Interviewer: Let's begin with the surface that the binder covers. The target is excisionase from Clostridia, and the binder is a nanobody, a single antibody domain that makes contact mainly through three loops: CDR1, CDR2 and CDR3. Numbering simply runs along each chain as shown.
Target sequence: MSYETVPGKETDPSRDQKYESPLMTFEEFLAYLKIGRTKGRELTRNPNYRFVVRIGRKVMVHKELLDDYLKKAAKYGLDI
Starting nanobody: EVQLVESGGGLVQAGGSLRLSCVASGITFRLLLMAWYRQPPGNERDWVATIGQRIIEYADSVKGRFTVSRDNAKNTLYLQMNSLEPEDTATYYCWDLIIDIWGQGTLVTVSS

This is the structural model for those sequences.
């Protein structure tokens, strides 16, 4: 039997370093805030909120900017 | 483009009053979280007051003399300044903490 072992194809460290995205998808945003789709669309369509990022037709939410807004809302009594 | 424009500054005698306005223009929005800051000549900007929807805070140096308010229908923030003192001399700025923009300022000079 010549050598037959499985090829060493898995030597790739598989850049398994995961880069956490600063952006959430719309569905992740809904789950993150625990809100329904109607409220989520209302929030992401409001041009005064600075946590929305549009990539082509995709509506994304910048997590750190959303968290900053949530802190302000709690501190200063803002409605969402 | 959203712009904040302050007005109402001027020269006033100590003990007098002024009312400052900050008018927002540009896309339609509600003024949710706004602040007044002031910059005395040659000094850093100092916080004066912050107004949210349910909470209003003032710097200790202006409590009882200054009142902040807003009229969302007019996209306008107000600062009523009473019992003015020479130490209140500064350029006054409004700041929208949601959009993170500043106005260009209005100068208040309080003479002895």
């Amino acid at each position: 039997m010549s050598y037959e072992t499985v090829p060493g194809k898995e030597t790739d460290p598989s850049r398994d370093q995961k880069y956490e995205s600063p952006l959430m998808t719309f569905e992740e945003f809904l789950a993150y805030l625990k809100i329904g789709r109607t409220k989520g669309r209302e929030l992401t369509r409001n041009p005064n909120y600075r946590f929305v990022v549009r990539i082509g037709r995709k509506v994304m939410v910048h997590k750190e900017l959303l968290d900053d807004y949530l802190k302000k809302a709690a501190k200063y009594g803002l409605d969402i | 483009e959203v712009q904040l424009v302050e007005s109402g500054g001027g020269l006033v005698q100590a003990g007098g009053s002024l009312r400052l306005s900050c008018v927002a223009s540009g896309i339609t929005f509600r003024l949710l979280l706004m602040a007044w800051y002031r910059q005395p000549p040659g000094n850093e900007r100092d916080w004066v007051a912050t107004i949210g929807q349910r909470i209003i805070e003032y710097a200790d140096s202006v409590k009882g003399r200054f009142t902040v308010s807003r009229d969302n229908a007019k996209n306008t923030l107000y600062l009523q300044m009473n019992s003015l003192e020479p130490e209140d001399t500064a350029t006054y700025y409004c700041w929208d903490l949601i959009i993170d923009i500043w106005g260009q300022g209005t100068l208040v000079t309080v003479s002895s």
What does that surface look like?

Designer: It combines helix faces with a loop and the chain's tail end. Target residues Y49, F51, Y69, Y76, L78 and I80 offer greasy or aromatic contact, while K39, R50, K72 and K75 make much of the patch positive. E42 and D79 add negative spots. One caution: the structures here and every verdict on binding come from computation, not from experiments. The starting nanobody doesn't even have a placement on the target that the model trusts.

Interviewer: Rate I55F, in CDR2: helps, hurts, or neutral?

Designer: Hurts, by prediction. Neither the parent sequence nor this design has a trustworthy placement, so no contact explains why the larger, aromatic side chain does worse. I55 stays.

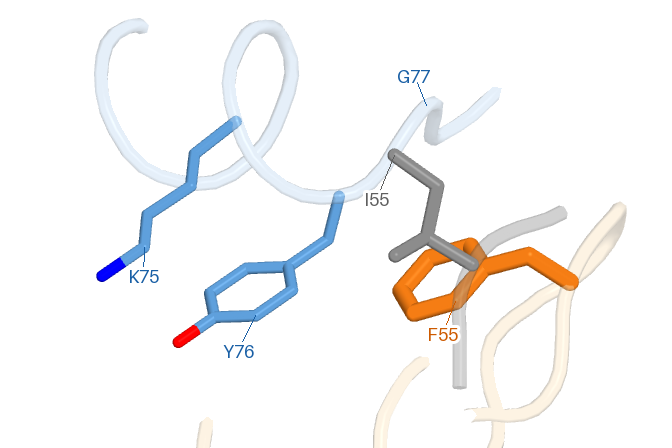
I55F in close-up, with the old side chain in gray, the new one in orange and target residues K75, Y76 and G77 in blue. Here and below, any dashes link polar atoms that lie close in one sampled model; the description keeps to bonds found in a majority of the models.

Interviewer: Rate L32Y in CDR1 together with T50P in CDR2 as positive, negative, or null for affinity.

Designer: Negative, most likely, though that prediction is a hesitant one. Proline stiffens a backbone, which may not suit CDR2, but the pair can't be separated and the placement remains uncertain. Both substitutions are dropped.

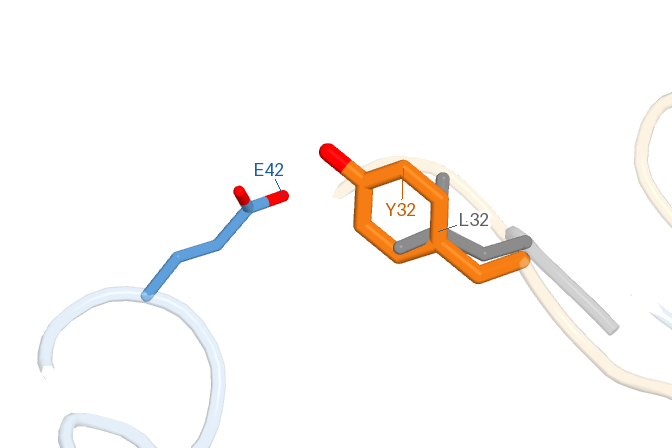
L32Y, with the parent binder laid onto the new pose and target residue E42 drawn.

Interviewer: Which direction does binding move with T50N, in CDR2, and L97Y, in CDR3?

Designer: Downward, the model predicts. There is still no reliable placement before or after, so the contacts can't say which of the two is responsible. The parent sequence is unchanged.

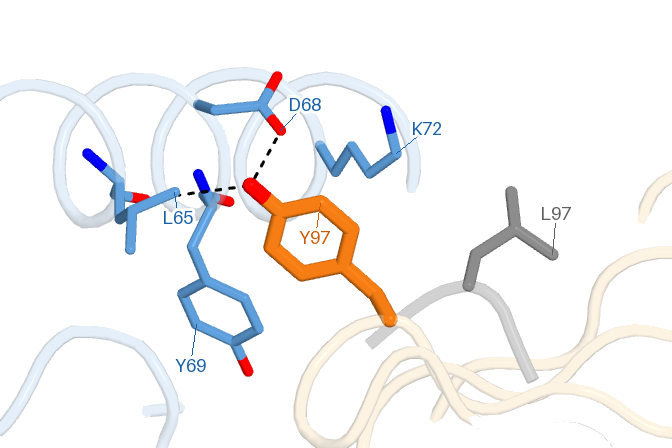
L97Y beside target residues L65, D68, Y69 and K72.

Interviewer: I'm curious whether G52W, in CDR2, leaves the target bound more firmly than the parent sequence does.

Designer: No, less firmly, according to the prediction. Glycine has no side chain and tryptophan has the largest, so crowding is a fair guess, but without a dependable pose it is only that. G52 stays.

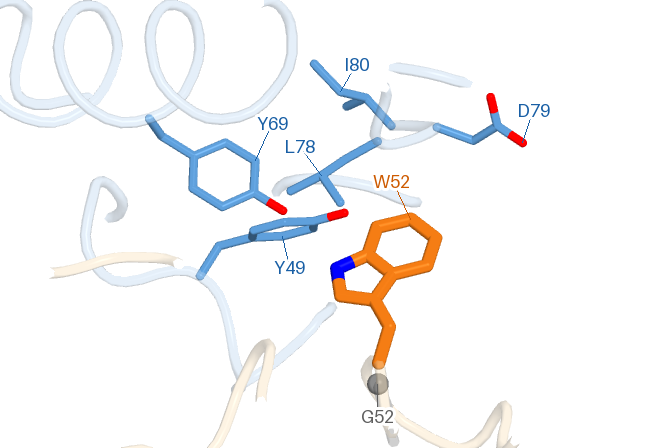
G52W, with the parent binder laid onto the new pose, near target residues Y49, Y69, L78, D79 and I80.

Interviewer: Would a design with I27V and R30L, both in CDR1, bind the target weaker than the parent sequence, or stronger?

Designer: Probably neither; the two are predicted to be roughly equal. V27 finds no lasting partner on the target, and L30 only brushes N48. With so little contact, the even result is unsurprising. Neither substitution is carried forward.

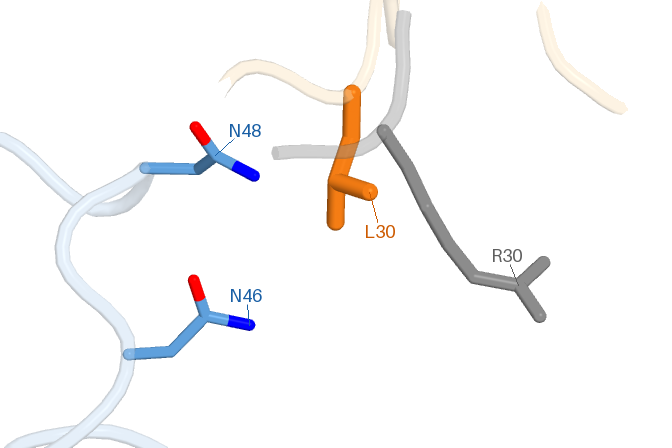
R30L near target residues N46 and N48.

Interviewer: Is binding to the target worse or better with I27A, in CDR1, and L97D, in CDR3?

Designer: Better, by prediction, and both substitutions join the parent sequence. D97 now lies against the target's K72 and forms a salt bridge with it, where leucine had no dependable contact. A27 has no steady contact. A negative side chain suits a positive patch, so D97 is the likelier contributor, but the two were never tested apart.

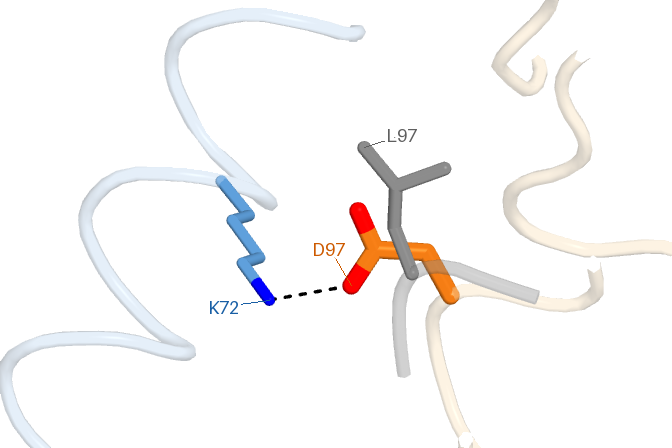
L97D beside target residue K72.

Interviewer: Rate L33M, in CDR1: helps, hurts, or neutral?

Designer: Hurts, in the model's estimate. In the parent sequence L33 nestles against the target's K72, Y76 and L78. With methionine the model loses its trusted placement altogether. Methionine is greasy too, so polarity isn't the issue; its longer, floppier shape may be. L33 stays.

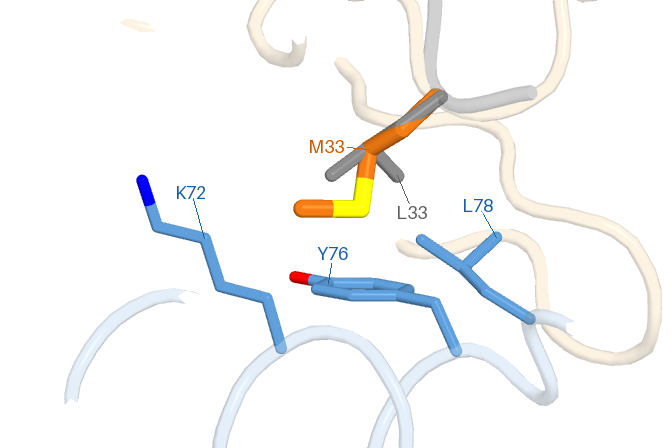
L33M beside target residues K72, Y76 and L78.

Interviewer: Rate Q53N, in CDR2, as positive, negative, or null for affinity.

Designer: Positive, most likely, as predicted, so N53 is carried forward. The backbone here keeps its pairing with the backbone of the target's Y76. The glutamine side chain touched L78 and hydrogen-bonded to D79's backbone; the shorter asparagine sits against D79 and hydrogen-bonds to it. Elsewhere, R30 gains a bond to D79's backbone and I99 gains contact with Y49, while E57 loses its salt bridge with K75. The shorter side chain may simply fit better.

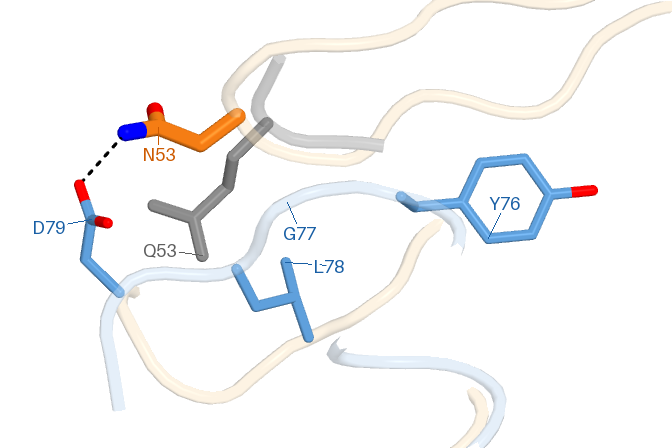
Q53N beside target residues Y76, G77, L78 and D79.

Interviewer: Which direction does binding move with D100E, in CDR3?

Designer: Downward, by prediction. Both side chains are negative, and both come only loosely near the target's R50. The changes lie elsewhere: R54 loses its salt bridge with D79, R30 its bond to D79's backbone, and D97 its backbone bond to R50, against one new backbone bond from I99 to R50. Why one extra carbon would cause that isn't clear. D100 stays.

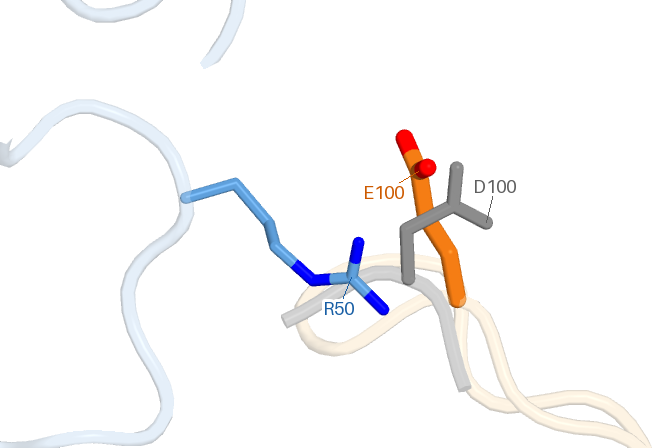
D100E near target residue R50.

Interviewer: I'd like to know whether I99R, in CDR3, leaves the target bound more firmly than the parent sequence does.

Designer: No, less firmly, the prediction says. I99 rests on the target's N48 and Y49; R99 has only loose contact with N48 and R50. Trading a greasy side chain for a positive one near the target's own arginine is a plausible cause. Hydrogen bonds from R30 and D97 disappear as well. I99 stays.

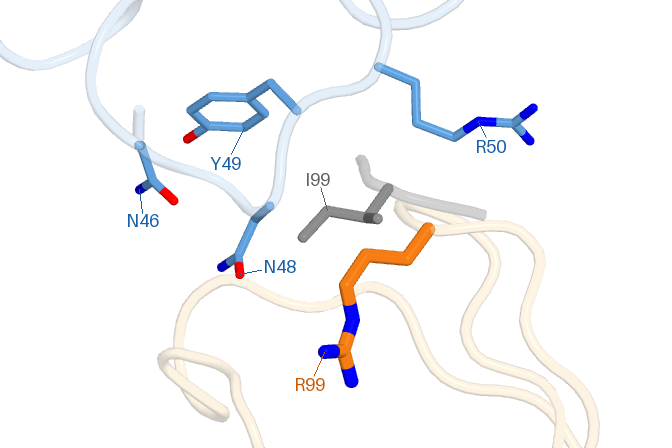
I99R near target residues N46, N48, Y49 and R50.

Interviewer: Would a design with T28F, in CDR1, and D97W, in CDR3, bind the target weaker than the parent sequence, or stronger?

Designer: Weaker, most likely, on the model's reading. F28 gains contact with N46 and P47, but position 28 loses its backbone hydrogen bond to Y49. W97 covers D68, Y69 and K72, yet gives up D97's salt bridges with R50 and K72. Losing that charge pairing may outweigh the added surface, though the pair can't be untangled. Both are dropped.

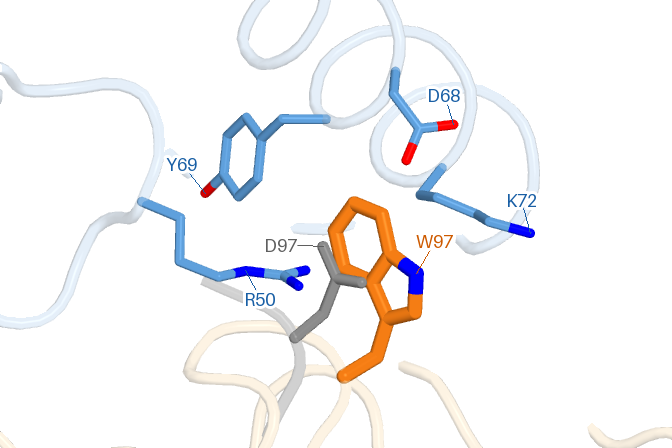
D97W beside target residues R50, D68, Y69 and K72.

Interviewer: Is binding to the target worse or better with T28S and R30M, both in CDR1?

Designer: Worse, by prediction. R30 forms a salt bridge with the target's E42 and hydrogen-bonds to D79's backbone, despite sitting close to the positive K39. M30 has no charge and reaches nothing steadily. S28 also loses the backbone bond to Y49 and merely grazes N48. The missing charge is a reasonable explanation, but the substitutions came together. Neither is kept.

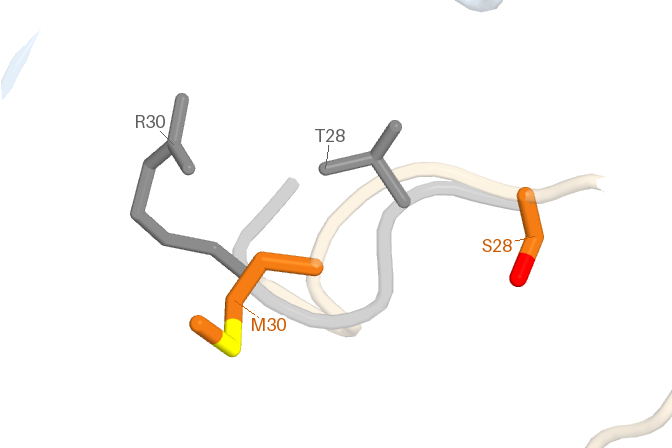
R30M and T28S, with the parent binder laid onto the new pose and no target residue close enough to be drawn.

Interviewer: Rate L33I, in CDR1, with I55K, in CDR2: helps, hurts, or neutral?

Designer: Helps, the model predicts, and both enter the parent sequence. I33 touches Y69, K72, Y76 and L78, a wider set than L33's K72 and Y76. K55 still lies against Y76 and now pairs with it backbone to backbone. T28 gains a side-chain bond to Y49, and E57 a salt bridge with K75. A compact greasy side chain seems to suit position 33, but the credit is shared.

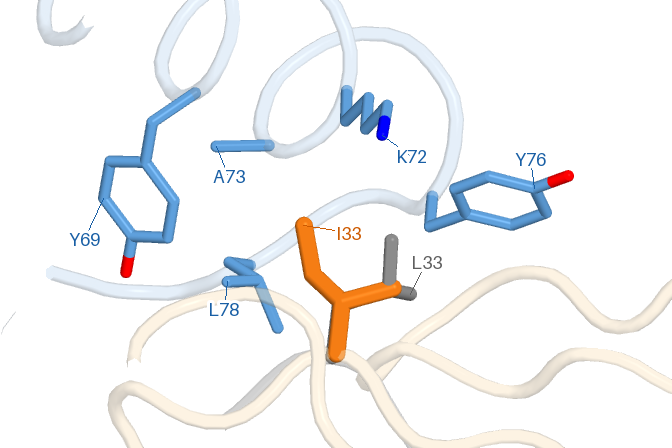
L33I beside target residues Y69, K72, A73, Y76 and L78.

Interviewer: Rate E57Q, in CDR2, with I98W, in CDR3, as positive, negative, or null for affinity.

Designer: Negative, most likely, in this prediction. Q57 keeps its hydrogen bond and contact with Y76 but, being uncharged, loses the salt bridge with K75. W98 still covers Y49, F51 and Y69, but the backbone pairing with R50 is gone, perhaps because of its bulk. Either loss could matter. E57 and I98 stay.

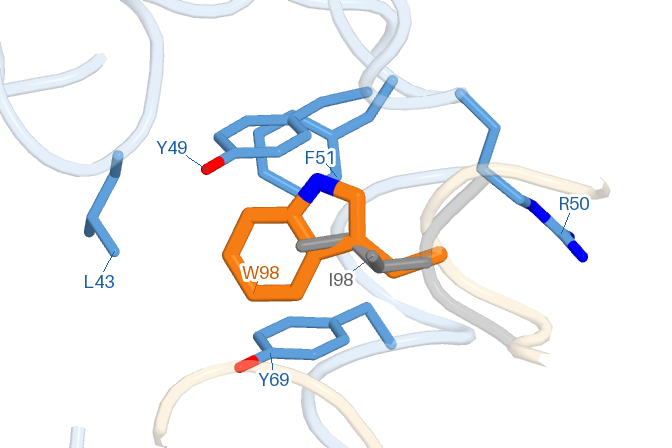
I98W beside target residues L43, Y49, R50, F51 and Y69.

Interviewer: Which direction does binding move with A27K, in CDR1, and G52S, in CDR2?

Designer: Downward, and by a large predicted margin. The trusted placement vanishes. That is surprising from contacts alone, since A27 only skims N46 and Y49, and G52 only skims Y76 and L78. Either spot may lack room for a larger side chain, but the contacts don't settle it. Both are dropped.

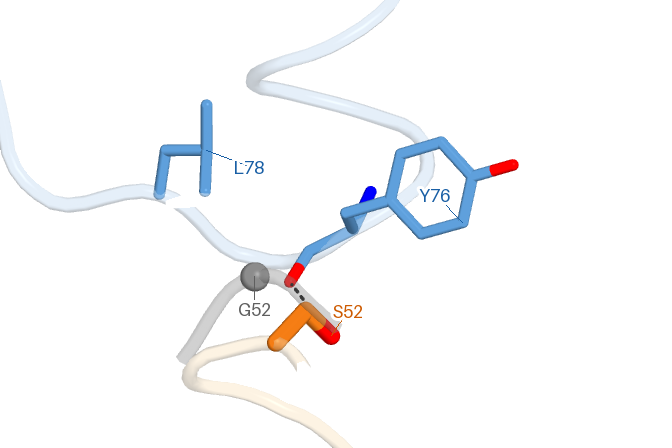
G52S near target residues Y76 and L78.

Interviewer: Here is D100E again, now on the newer parent sequence. Does it leave the target bound more firmly?

Designer: No, just as firmly, by prediction. E100 settles against R50 and forms a salt bridge with it, where D100 had no steady contact. That visible gain brings no predicted benefit, and the contacts don't show why. D100 stays.

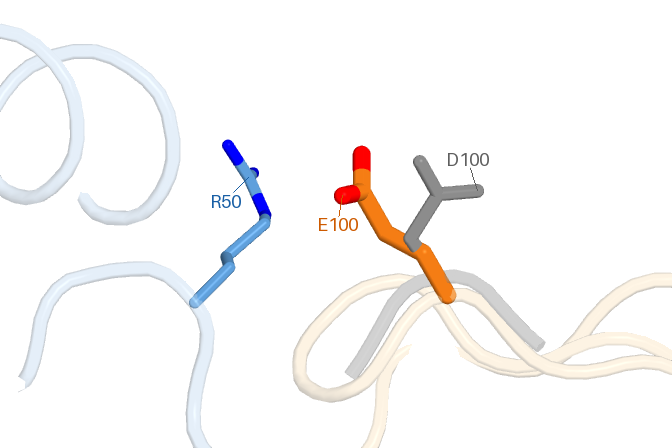
D100E on the newer parent sequence, beside target residue R50.

Interviewer: Would a design with G26S and T28M, both in CDR1, bind the target weaker than the parent sequence, or stronger?

Designer: Weaker, most likely, and the predicted drop is large. G26 makes a backbone hydrogen bond to N46, and T28 bonds to Y49 through both backbone and side chain. In the new design no reliable placement survives. Methionine can't replace threonine's side-chain hydrogen bond, which may contribute, but G26S can't be ruled out. Both are rejected.

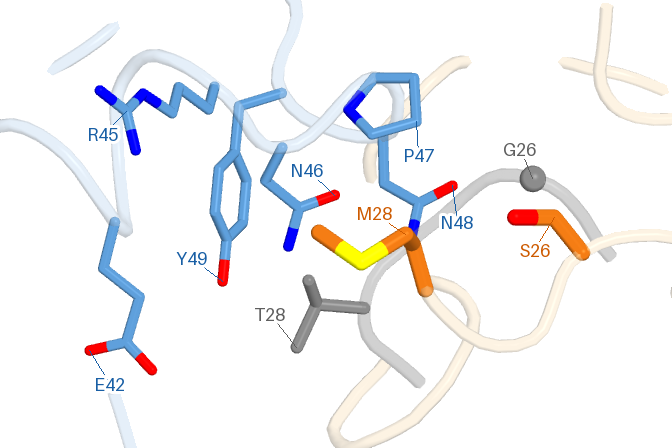
T28M and G26S near target residues E42, R45, N46, P47, N48 and Y49.

Interviewer: Is binding to the target worse or better with T50I, in CDR2?

Designer: Neither; it is predicted to be about unchanged. Threonine and isoleucine both rest on Y76, and their similar branched shapes may explain the tie. I33 swaps contact with Y76 for A73, and R30 loses its bond to D79's backbone. T50 stays.

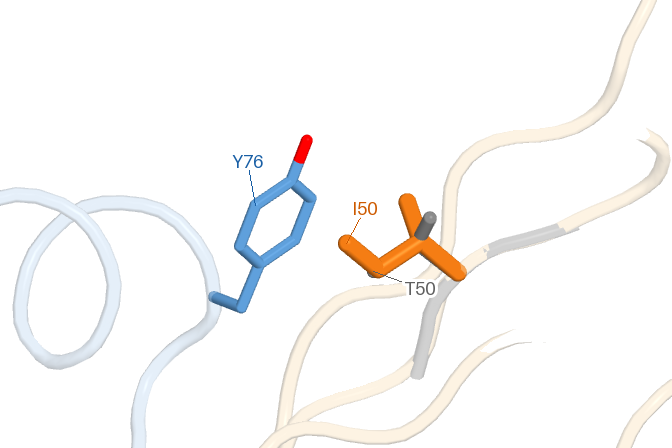
T50I beside target residue Y76.

Interviewer: Rate I98L, in CDR3: helps, hurts, or neutral?

Designer: Helps, by prediction, and L98 is carried forward. Yet the listed contacts are identical: both side chains lie on Y49, F51 and Y69, and both keep the backbone pairing with R50. A subtler difference in fit is possible, but the contacts don't reveal one.

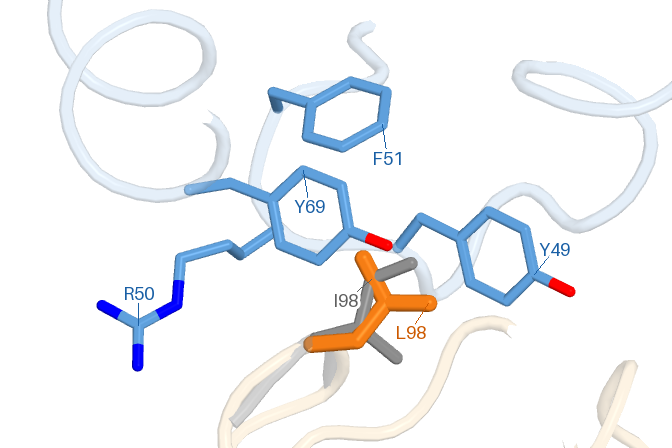
I98L beside target residues Y49, R50, F51 and Y69.

Interviewer: Which design stands as the overall best?

Designer: The one combining I27A, L33I, Q53N, I55K, L97D and I98L. It is predicted to bind far better than the starting nanobody, with moderate confidence in the modelled interface.
Final nanobody: EVQLVESGGGLVQAGGSLRLSCVASGATFRLLIMAWYRQPPGNERDWVATIGNRKIEYADSVKGRFTVSRDNAKNTLYLQMNSLEPEDTATYYCWDDLIDIWGQGTLVTVSS

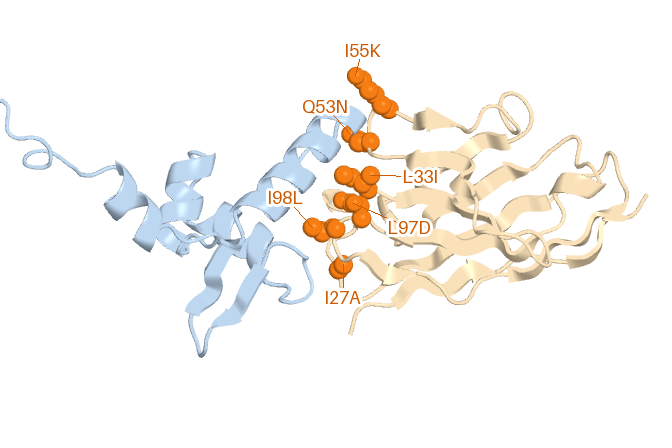
The whole final complex, with the target in pale blue, the binder in pale orange and the side chains that differ from the start as orange spheres.

Interviewer: So what does this target want from a binder?

Designer: The predictions favor greasy side chains of the right shape at the centre. Position 33 does well with isoleucine against Y69, K72, Y76 and L78, and poorly with methionine. Position 98 favors leucine over isoleucine on Y49, F51 and Y69; tryptophan fared worse, though alongside E57Q. Position 99 favors isoleucine over arginine. L31, never varied, also covers L43, Y49 and I80.

Around that core, charge should oppose charge. D97 faces R50 and K72, E57 faces K75, and R30 faces E42. Designs that removed these charges from the placed interface did worse, but always with a second substitution. R54, also never varied, pairs with D79. At position 100, glutamate offers no predicted advantage over aspartate.

CDR2 also needs its backbone pairing with Y76, and N53 is favored over glutamine there. K55 is compatible with that edge, though its benefit arrived together with L33I. Position 50 tolerates threonine or isoleucine equally.

As for what to avoid, tryptophan at G52 is disfavored, and serine there failed badly alongside A27K. It also seems prudent to leave G26 and T28 alone: every design that altered T28 did worse, though never as a single substitution. The broader lesson is that an added contact isn't automatically a gain; the predictions favor side chains that fit while the surrounding bonds stay in place.